An arginine, sitting on a strand right next to an aspartate, marks this site on a DUF1330 domain-containing protein. The rest of the site spans neighboring strands and a helical stretch, and the binder is a nanobody. All structures and binding effects here come from computation, not measurement.

Target sequence: MSKAYWVSCYREISDPKKYASYIQLAIPAIAAGGGVFLARDVAAYAYEDGQQDRTIIIEFPDLESARATHDGEAYAAALEALGDGAVRDIRLVGGVSQA

Starting nanobody: EVQLVESGGGLVQAGDSLRLSCTASGRIFFPDGEAWFRQAPGKEREFVSVIRWNGGSTDYADSVRGRFSISADSAKNTVYLQMNSLKPEDTAVYYCAVDYVFSYNRYRNEKWYAHWGQGTQVTVSS

Predicted complex (target, then binder):
């Protein structure tokens, strides 16, 4: 099984308290699912339609573990805490095979 | 819950130095930045300085630039504000705050900070 990647590109964070609550729940949920943060910062550069906003890359052992984490009850609680506090473009993608 | 504790305030004379400390405890998952704000009597709370955990970059309000210096000791979960060449205009309650959102156009605005300390009084007599 190839590694997989959870990529989040933030469009807006409108409620910092909801976002803080989300983070406190989401990070342990992601860790329990086997996720490891590779990038977690405001984008240093943005090109074309890119936005200089928060960009997150999380590595998972495989696509199924990433999907199970996103669809699981622990992350659902994090989403409930977030509510309408942020707008994100989230994608789960398989990594290229390593030869 | 996150707890921030400021210390190091006091009464000093113009020209003196003070070093404020802000120690974070509790469950803090990946804060992006920590900042100092201050509030003089009868005035709005204002930005003083910020440091980013990732990369260690800093910024300062114009009124304190060159006199104040912010630094961090991650091993102690502590952020410091070194205040040199103090003026009576620096008299205020100083607050530390944590931001999880840290963006280039918002870190000076107090409303984007999720967690705050109780404040420490700094009084500078002429």
């Amino acid at each position: 099984m190839s590694k997989a990647y959870w990529v989040s590109c933030y469009r807006e964070i409108s409620d910092p308290k909801k976002y803080a609550s989300y983070i406190q729940l989401a990070i342990p949920a992601i860790a329990a699912g086997g996720g490891v943060f590779l990038a977690r910062d405001v984008a240093a550069y943005a090109y074309e339609d890119g936005q200089q906003d928060r960009t997150i890359i999380i590595e998972f052992p495989d696509l199924e573990s990433a999907r199970a984490t996103h669809d699981g009850e622990a992350y659902a609680a994090a989403l409930e805490a977030l509510g309408d506090g942020a707008v994100r473009d989230i994608r789960l993608v398989g990594g290229v095979s390593q030869a | 819950e996150v707890q921030l504790v400021e210390s190091g305030g006091g009464l000093v004379q113009a020209g003196d130095s003070l070093r404020l400390s802000c120690t974070a405890s509790g469950r803090i998952f990946f804060p992006d930045g920590e900042a100092w704000f201050r509030q003089a009597p009868g005035k709005e709370r204002e930005f003083v300085s910020v440091i980013r955990w990732n990369g260690g970059s800093t910024d300062y309000a114009d009124s304190v630039r060159g006199r104040f210096s912010i630094s961090a000791d991650s091993a102690k979960n502590t952020v410091y504000l070194q205040m040199n060449s103090l003026k009576p205009e620096d008299t205020a309650v100083y607050y530390c705050a944590v931001d999880y959102v840290f963006s280039y156009n918002r870190y000076r605005n107090e409303k984007w900070y999720a967690h705050w300390g109780q404040g420490t009084q700094v009084t500078v007599s002429s």

Residues are numbered sequentially along each chain, not by an antibody scheme. Each variant is compared with the baseline, the best design up to that point.

## Variant 1

Q: Should I prioritize Phe30→Asn/Val101→Ala/Tyr104→Ser when choosing which binders to make?

A: No particular reason; predicted binding is about unchanged. In CDR1, Asn30 gives up the phenylalanine's packing on target Ile27, Phe37 and Arg40, and its backbone hydrogen bond to Arg40. In CDR3, Ser104 loses target Val42 and Gln52, while Ala101 keeps Tyr19 but loses Ile13 and Pro16. New hydrogen bonds, from Ala101's backbone to target Arg54 and from binder Tyr100 to target Gln24, may compensate. The baseline stays.

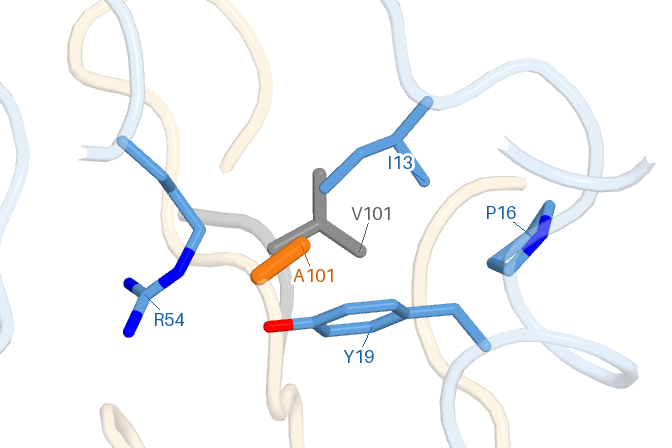
Val101→Ala beside target Ile13, Pro16, Tyr19 and Arg54, with the old side chain gray, the new one orange and target residues blue. In every panel, a dashed line is a polar contact in that particular model; the text goes by what most predictions agree on, which may be fewer bonds.

## Variant 2

Q: Does Tyr100→Arg/Val101→Pro/Phe102→Tyr reduce the binder's affinity for the target?

A: Yes, predicted affinity drops sharply, and the complex cannot be modelled reliably. In the baseline, these CDR3 residues put Tyr100 against target Tyr19 and Ala20, and Val101 against Ile13, Pro16 and Tyr19; Phe102 only grazes Val42. A charge on this largely nonpolar patch could be costly, as could proline's constraint on the backbone.

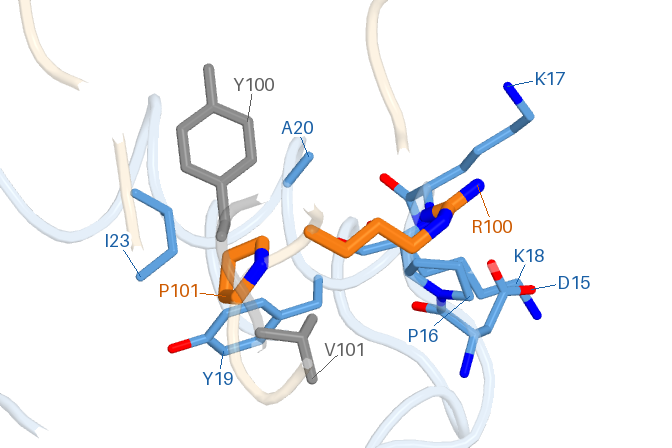
Val101→Pro and Tyr100→Arg, laid onto the baseline pose, near target Pro16, Tyr19 and Ala20.

## Variant 3

Q: Would you expect Phe30→Arg/Arg106→Leu to loosen this binder's hold on the target?

A: Yes, the predicted hold loosens, and the binder's position becomes uncertain. Arg30 would bring a positive charge to where the phenylalanine meets target Arg40. In CDR3, leucine's side chain cannot replace Arg106's hydrogen bond to the backbone of target Ile13. Either could hurt.

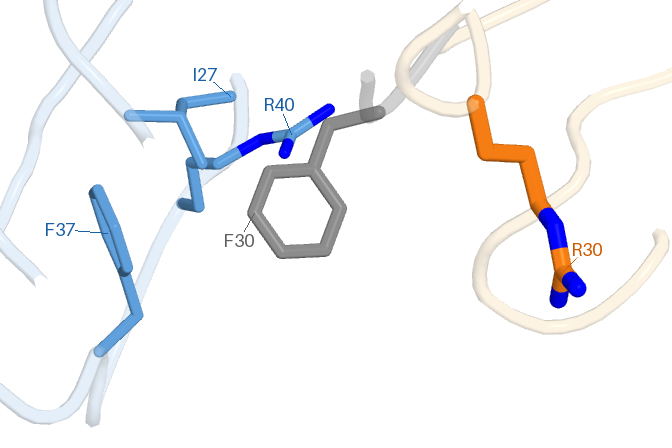
Phe30→Arg with target Ile27, Phe37 and Arg40.

## Variant 4

Q: With Arg52→Tyr/Ser103→Trp/Arg106→Val, does the binder become less sticky toward the target?

A: Yes, it is predicted to be less sticky, with no dependable pose. Tyrosine cannot keep the salt bridge between CDR2's Arg52 and target Asp41, and valine lacks Arg106's hydrogen-bond donors. Ser103 has no stable contact to lose, though tryptophan adds considerable bulk.

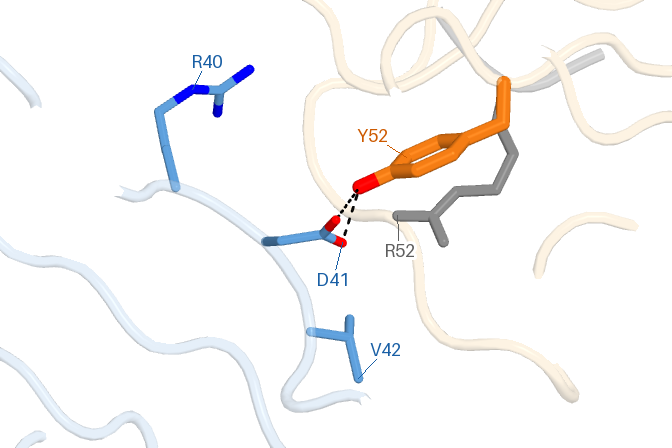
Arg52→Tyr with target Arg40, Asp41 and Val42.

## Variant 5

Q: Should I prioritize making Asn54→Asp/Arg106→Val/Trp112→Ile?

A: No, deprioritize it; predicted binding falls, and the placement is unreliable. Binder Asn54, in CDR2, hydrogen-bonds to target Asp41, which an aspartate would probably repel. The swaps also remove Arg106's side chain and the broad CDR3 ring, Trp112, that rests on target Ser14 and Pro16.

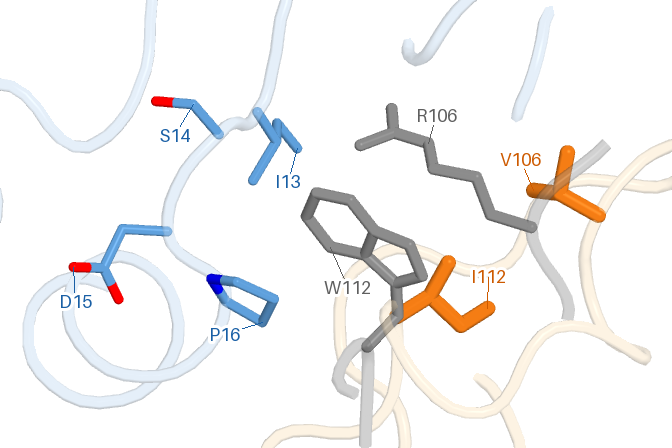
Trp112→Ile and Arg106→Val beside target Ile13, Ser14, Asp15 and Pro16.

## Variant 6

Q: Does Arg52→Phe/Tyr104→His/Arg106→Lys lower affinity?

A: Yes, computed affinity decreases. None of the new residues keeps a stable contact, so the salt bridge to target Asp41, the packing on Val42 and Gln52, and the hydrogen bond to Ile13 all go. Even lysine, with the same charge, does not reproduce Arg106's bond. Every variant replacing binder Arg106 has fared worse, but always with other swaps present. The starting design remains the baseline.

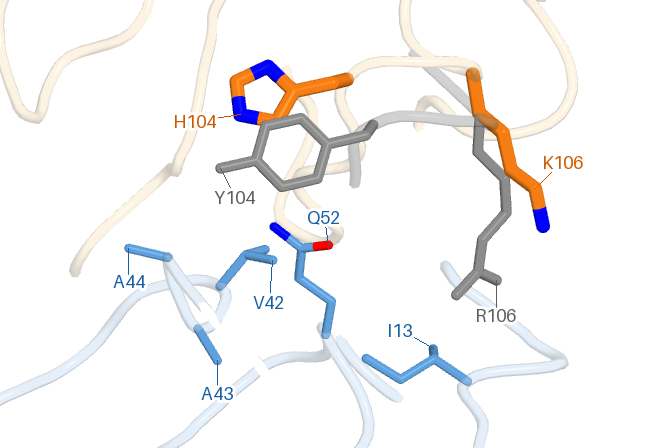
Tyr104→His and Arg106→Lys with target Ile13, Val42 and Gln52.

## Variant 7

Q: Would you expect Phe30→Gly/Val101→Asn to loosen the hold?

A: No, the predicted hold tightens, and this becomes the baseline. Gly30 sheds the ring's packing but keeps the backbone hydrogen bond to target Arg40, which needs no side chain. Asn101 still packs on target Ile13 and Tyr19, and trades Pro16 for packing and a hydrogen bond with Arg54. Its small amide plausibly suits this border between nonpolar and charged surface. Elsewhere, binder Ala114 settles on target Pro16, and binder Asn54 loses its bond to Asp41.

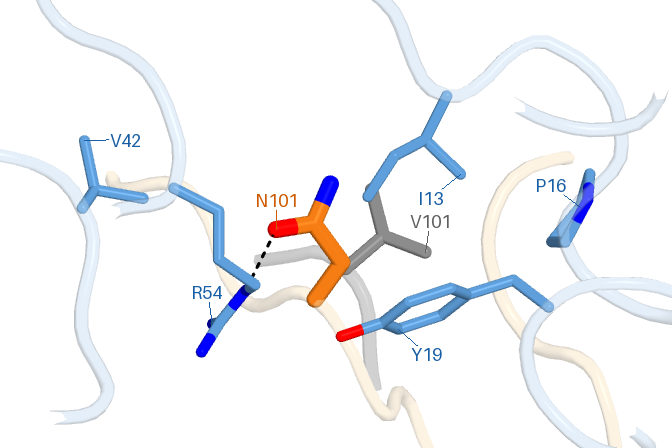
Val101→Asn among target Ile13, Pro16, Tyr19, Val42 and Arg54.

## Variant 8

Q: With Trp53→Leu/Phe102→Tyr/Tyr104→Lys, does the binder become less sticky?

A: No, it is predicted to be stickier, and it is the new baseline. Direct contacts explain little: binder positions 53 (CDR2) and 104 have no stable contact before or after, and Tyr102 merely brushes target Val42 and Arg54, as the phenylalanine does. An unfavorable approach between binder Asp32 and target Asp41 disappears, which may help.

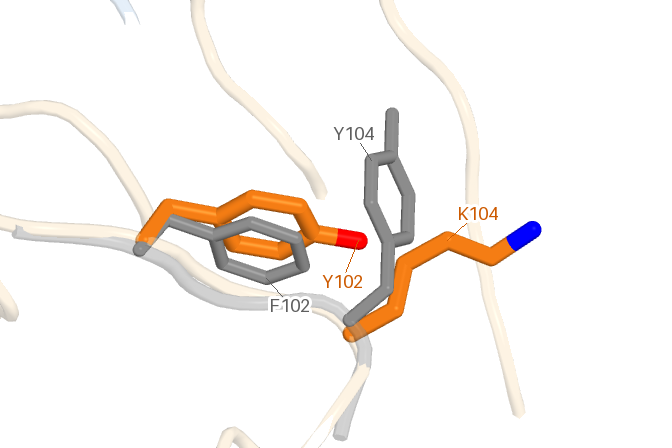
Phe102→Tyr and Tyr104→Lys, with no target residue close enough to draw.

## Variant 9

Q: Should I prioritize Ile28→Leu/Phe29→Val/Asn101→Arg?

A: No; predicted binding falls steeply, and no trustworthy pose emerges. In CDR1, Ile28 only skims target Gln24, but Phe29 lies across Gln24, Ile27 and Pro28, a helical surface that valine is probably too small to cover. Arg101 would also crowd a long, positive side chain against target Arg54.

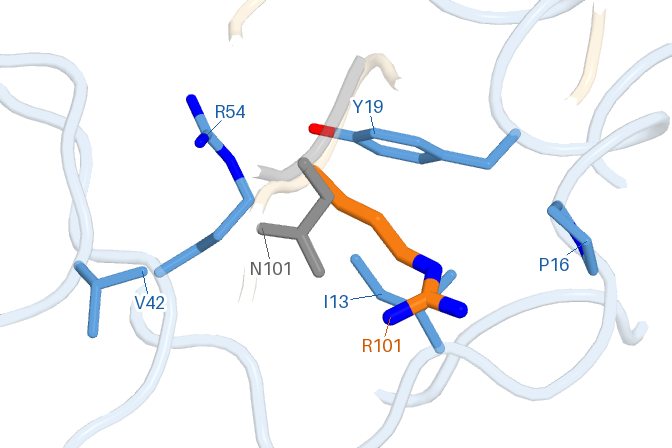
Asn101→Arg with target Ile13, Pro16, Tyr19, Val42 and Arg54.

## Variant 10

Q: Does Tyr100→Ile/Asn101→Gln/Tyr102→Glu reduce affinity?

A: Yes, predicted affinity decreases greatly, and the binding mode is unresolved. Isoleucine replaces the flat ring on target Tyr19 and Ala20 with a branched shape. Glutamine keeps Asn101's amide but may be too long for the spot between target Ile13, Tyr19 and Arg54. Glu102 adds charge where contact is slight. Their separate effects are unknown.

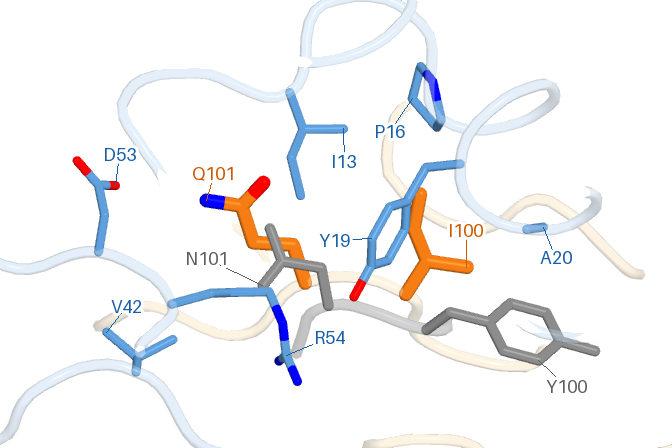
Asn101→Gln and Tyr100→Ile near target Ile13, Tyr19, Ala20 and Arg54.

## Variant 11

Q: Would you expect Ile28→Asn/Asp32→Glu/Tyr107→His to loosen the hold?

A: No, the modelled hold tightens, and these swaps join the baseline. In CDR1, Asp32 by now forms a salt bridge only with target Arg54. The longer Glu32 bridges both Arg40 and Arg54 and packs on Arg40. That reach is a plausible explanation, though the swap is not tested alone. Asn28 still just skims target Gln24, and CDR3's His107 makes no lasting contact. Binder Tyr100 gains a backbone hydrogen bond to target Arg40 and Trp112 gains packing on Ile13, while Asn101 loses its bond to Arg54.

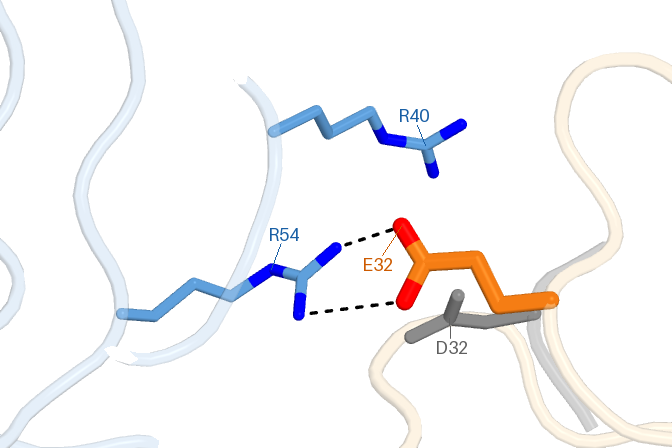
Asp32→Glu with target Arg40 and Arg54.

## Variant 12

Q: With Tyr100→Phe/Ser103→Glu, does the binder become less sticky?

A: No, it is predicted to be about equally sticky, so the baseline stays. Phe100 keeps the packing on target Tyr19 and Ala20 and the backbone bond to Arg40, and adds Gln24. This suggests the ring matters more than the hydroxyl. Glu103 packs on target Val42, which serine only grazes, without a net gain.

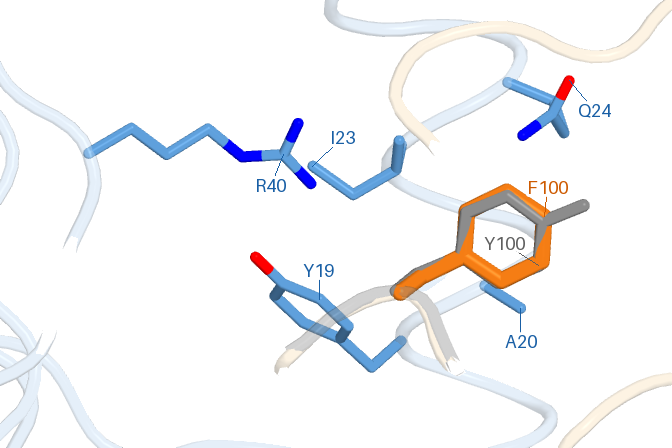
Tyr100→Phe with target Tyr19, Ala20, Ile23, Gln24 and Arg40.

## Variant 13

Q: Should I prioritize Gly33→Ala/Asn54→Asp/Lys111→Arg?

A: No, predicted binding falls sharply. Binder positions 33 (CDR1) and 54 make no stable contact before or after, and CDR3's Arg111 only brushes target Ser14 and Pro16. The damage appears indirect: Gly30 and Glu32 both let go of target Arg40. New hydrogen bonds from binder Asn28 to target Gln24 and from Asn101 to Arg54, plus Ala114 packing on Pro16, do not seem to compensate.

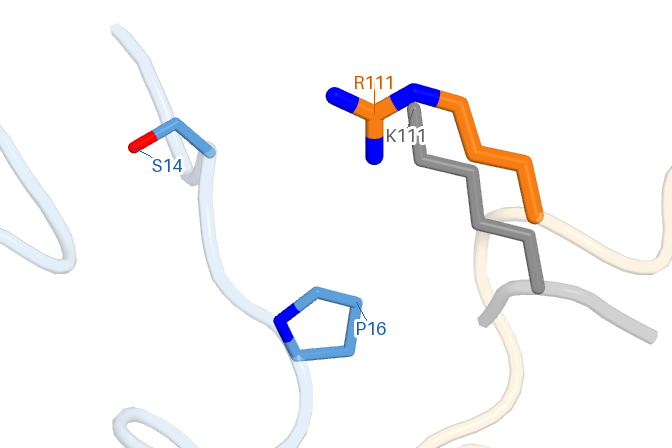
Lys111→Arg beside target Ser14 and Pro16.

## Variant 14

Q: Does Tyr100→Phe/Ala114→Gly reduce affinity?

A: Yes, computed affinity drops greatly, leaving no reliable pose. Phe100 is tolerated in variant 12, so suspicion falls on Gly114, although Glu103 is also absent here. Ala114 makes only glancing contact with target Pro16, Lys17 and Ala20; glycine's flexibility may instead unsettle the base of CDR3.

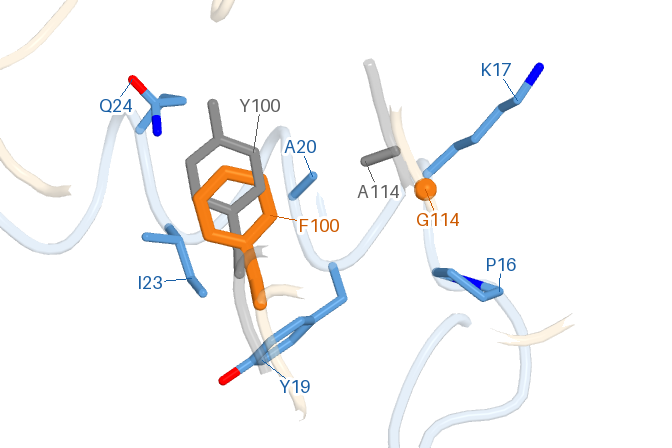
Tyr100→Phe and Ala114→Gly near target Pro16, Lys17, Tyr19 and Ala20.

## Variant 15

Q: Would you expect Gly33→Ala/Asn54→Asp to loosen the hold?

A: Yes, the predicted hold loosens greatly, so variant 13's decline does not require Lys111→Arg. Neither new residue contacts the target steadily, and the same side gains appear at binder Asn28, Asn101 and Ala114. Target Arg40, however, loses its backbone bonds from Gly30 and Tyr100 and its packing with Glu32. Alanine may reshape CDR1, or binder Asp54 may repel target Asp41.

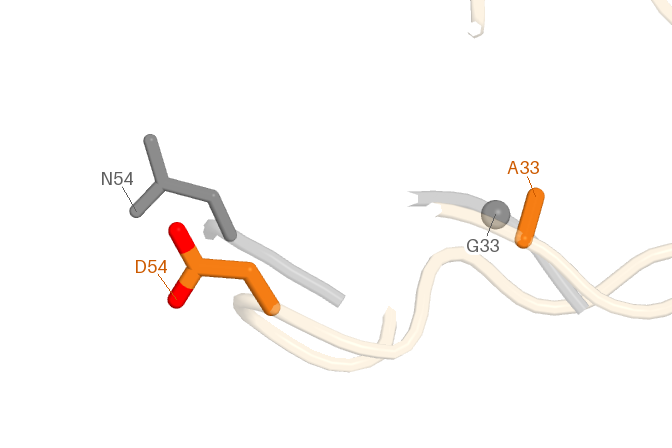
Gly33→Ala and Asn54→Asp, with no target residue near enough to draw.

## Variant 16

Q: With Asn54→Asp/Asp99→Thr/Lys111→Arg, does the binder become less sticky?

A: Yes, it is predicted to be far less sticky. Binder Asp54 and CDR3's Thr99 have no lasting contact. Arg111 hydrogen-bonds to target Ile13's backbone, binder Arg106 engages target Gln52 and Asp53, and Asn28 bonds to Gln24, yet Gly30 and Glu32 again release Arg40. This happens with Gly33 intact, pointing to Asn54→Asp as the likely shared cause, though it is never tested alone.

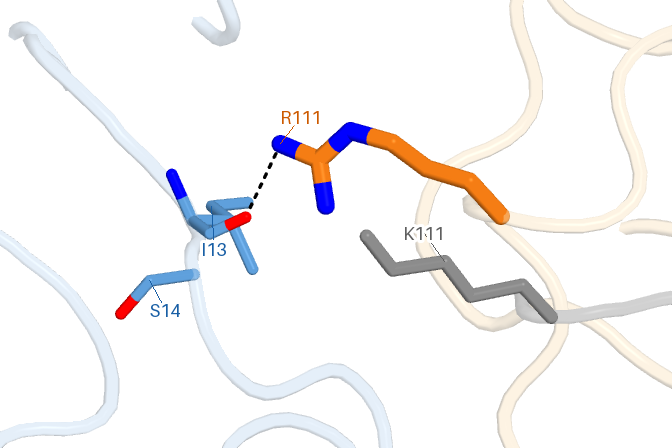
Lys111→Arg beside target Ile13 and Ser14.

## What the target wants

The best design is variant 11, predicted with a confident interface to bind far better than the start. It carries Ile28→Asn/Phe30→Gly/Asp32→Glu/Trp53→Leu/Val101→Asn/Phe102→Tyr/Tyr104→Lys/Tyr107→His.

Final nanobody: EVQLVESGGGLVQAGDSLRLSCTASGRNFGPEGEAWFRQAPGKEREFVSVIRLNGGSTDYADSVRGRFSISADSAKNTVYLQMNSLKPEDTAVYYCAVDYNYSKNRHRNEKWYAHWGQGTQVTVSS

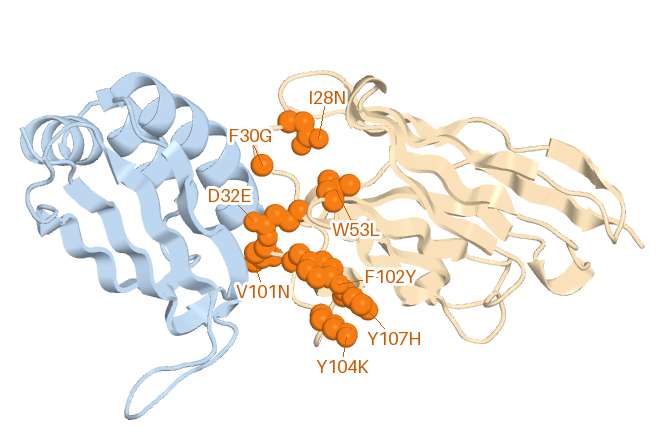
The final complex, with the target pale blue, the binder pale orange and side chains that differ from the start as orange spheres.

The predictions favor a binder organized around target Arg40, with backbone hydrogen bonds from binder positions 30 and 100 and a glutamate at 32 that also reaches target Arg54. Position 30 needs no side chain for this. Binder Arg52 supplies the positive partner for target Asp41.

On the less polar surfaces, they favor aromatic rings: Phe29 on target Gln24, Ile27 and Pro28, tyrosine or phenylalanine at 100 on Tyr19 and Ala20, and Trp112 on Ile13 and Pro16. Position 101 suits a compact residue such as asparagine, tucked against target Ile13, Tyr19 and Arg54.

The predictions argue against aspartate at binder 54, arginine at 30, 100 or 101, proline or glutamine at 101, glycine at 114, and replacing Arg52 or Arg106, though all these cautions come from combined swaps. Extra peripheral contacts do not appear to make up for a weakened grip on target Arg40.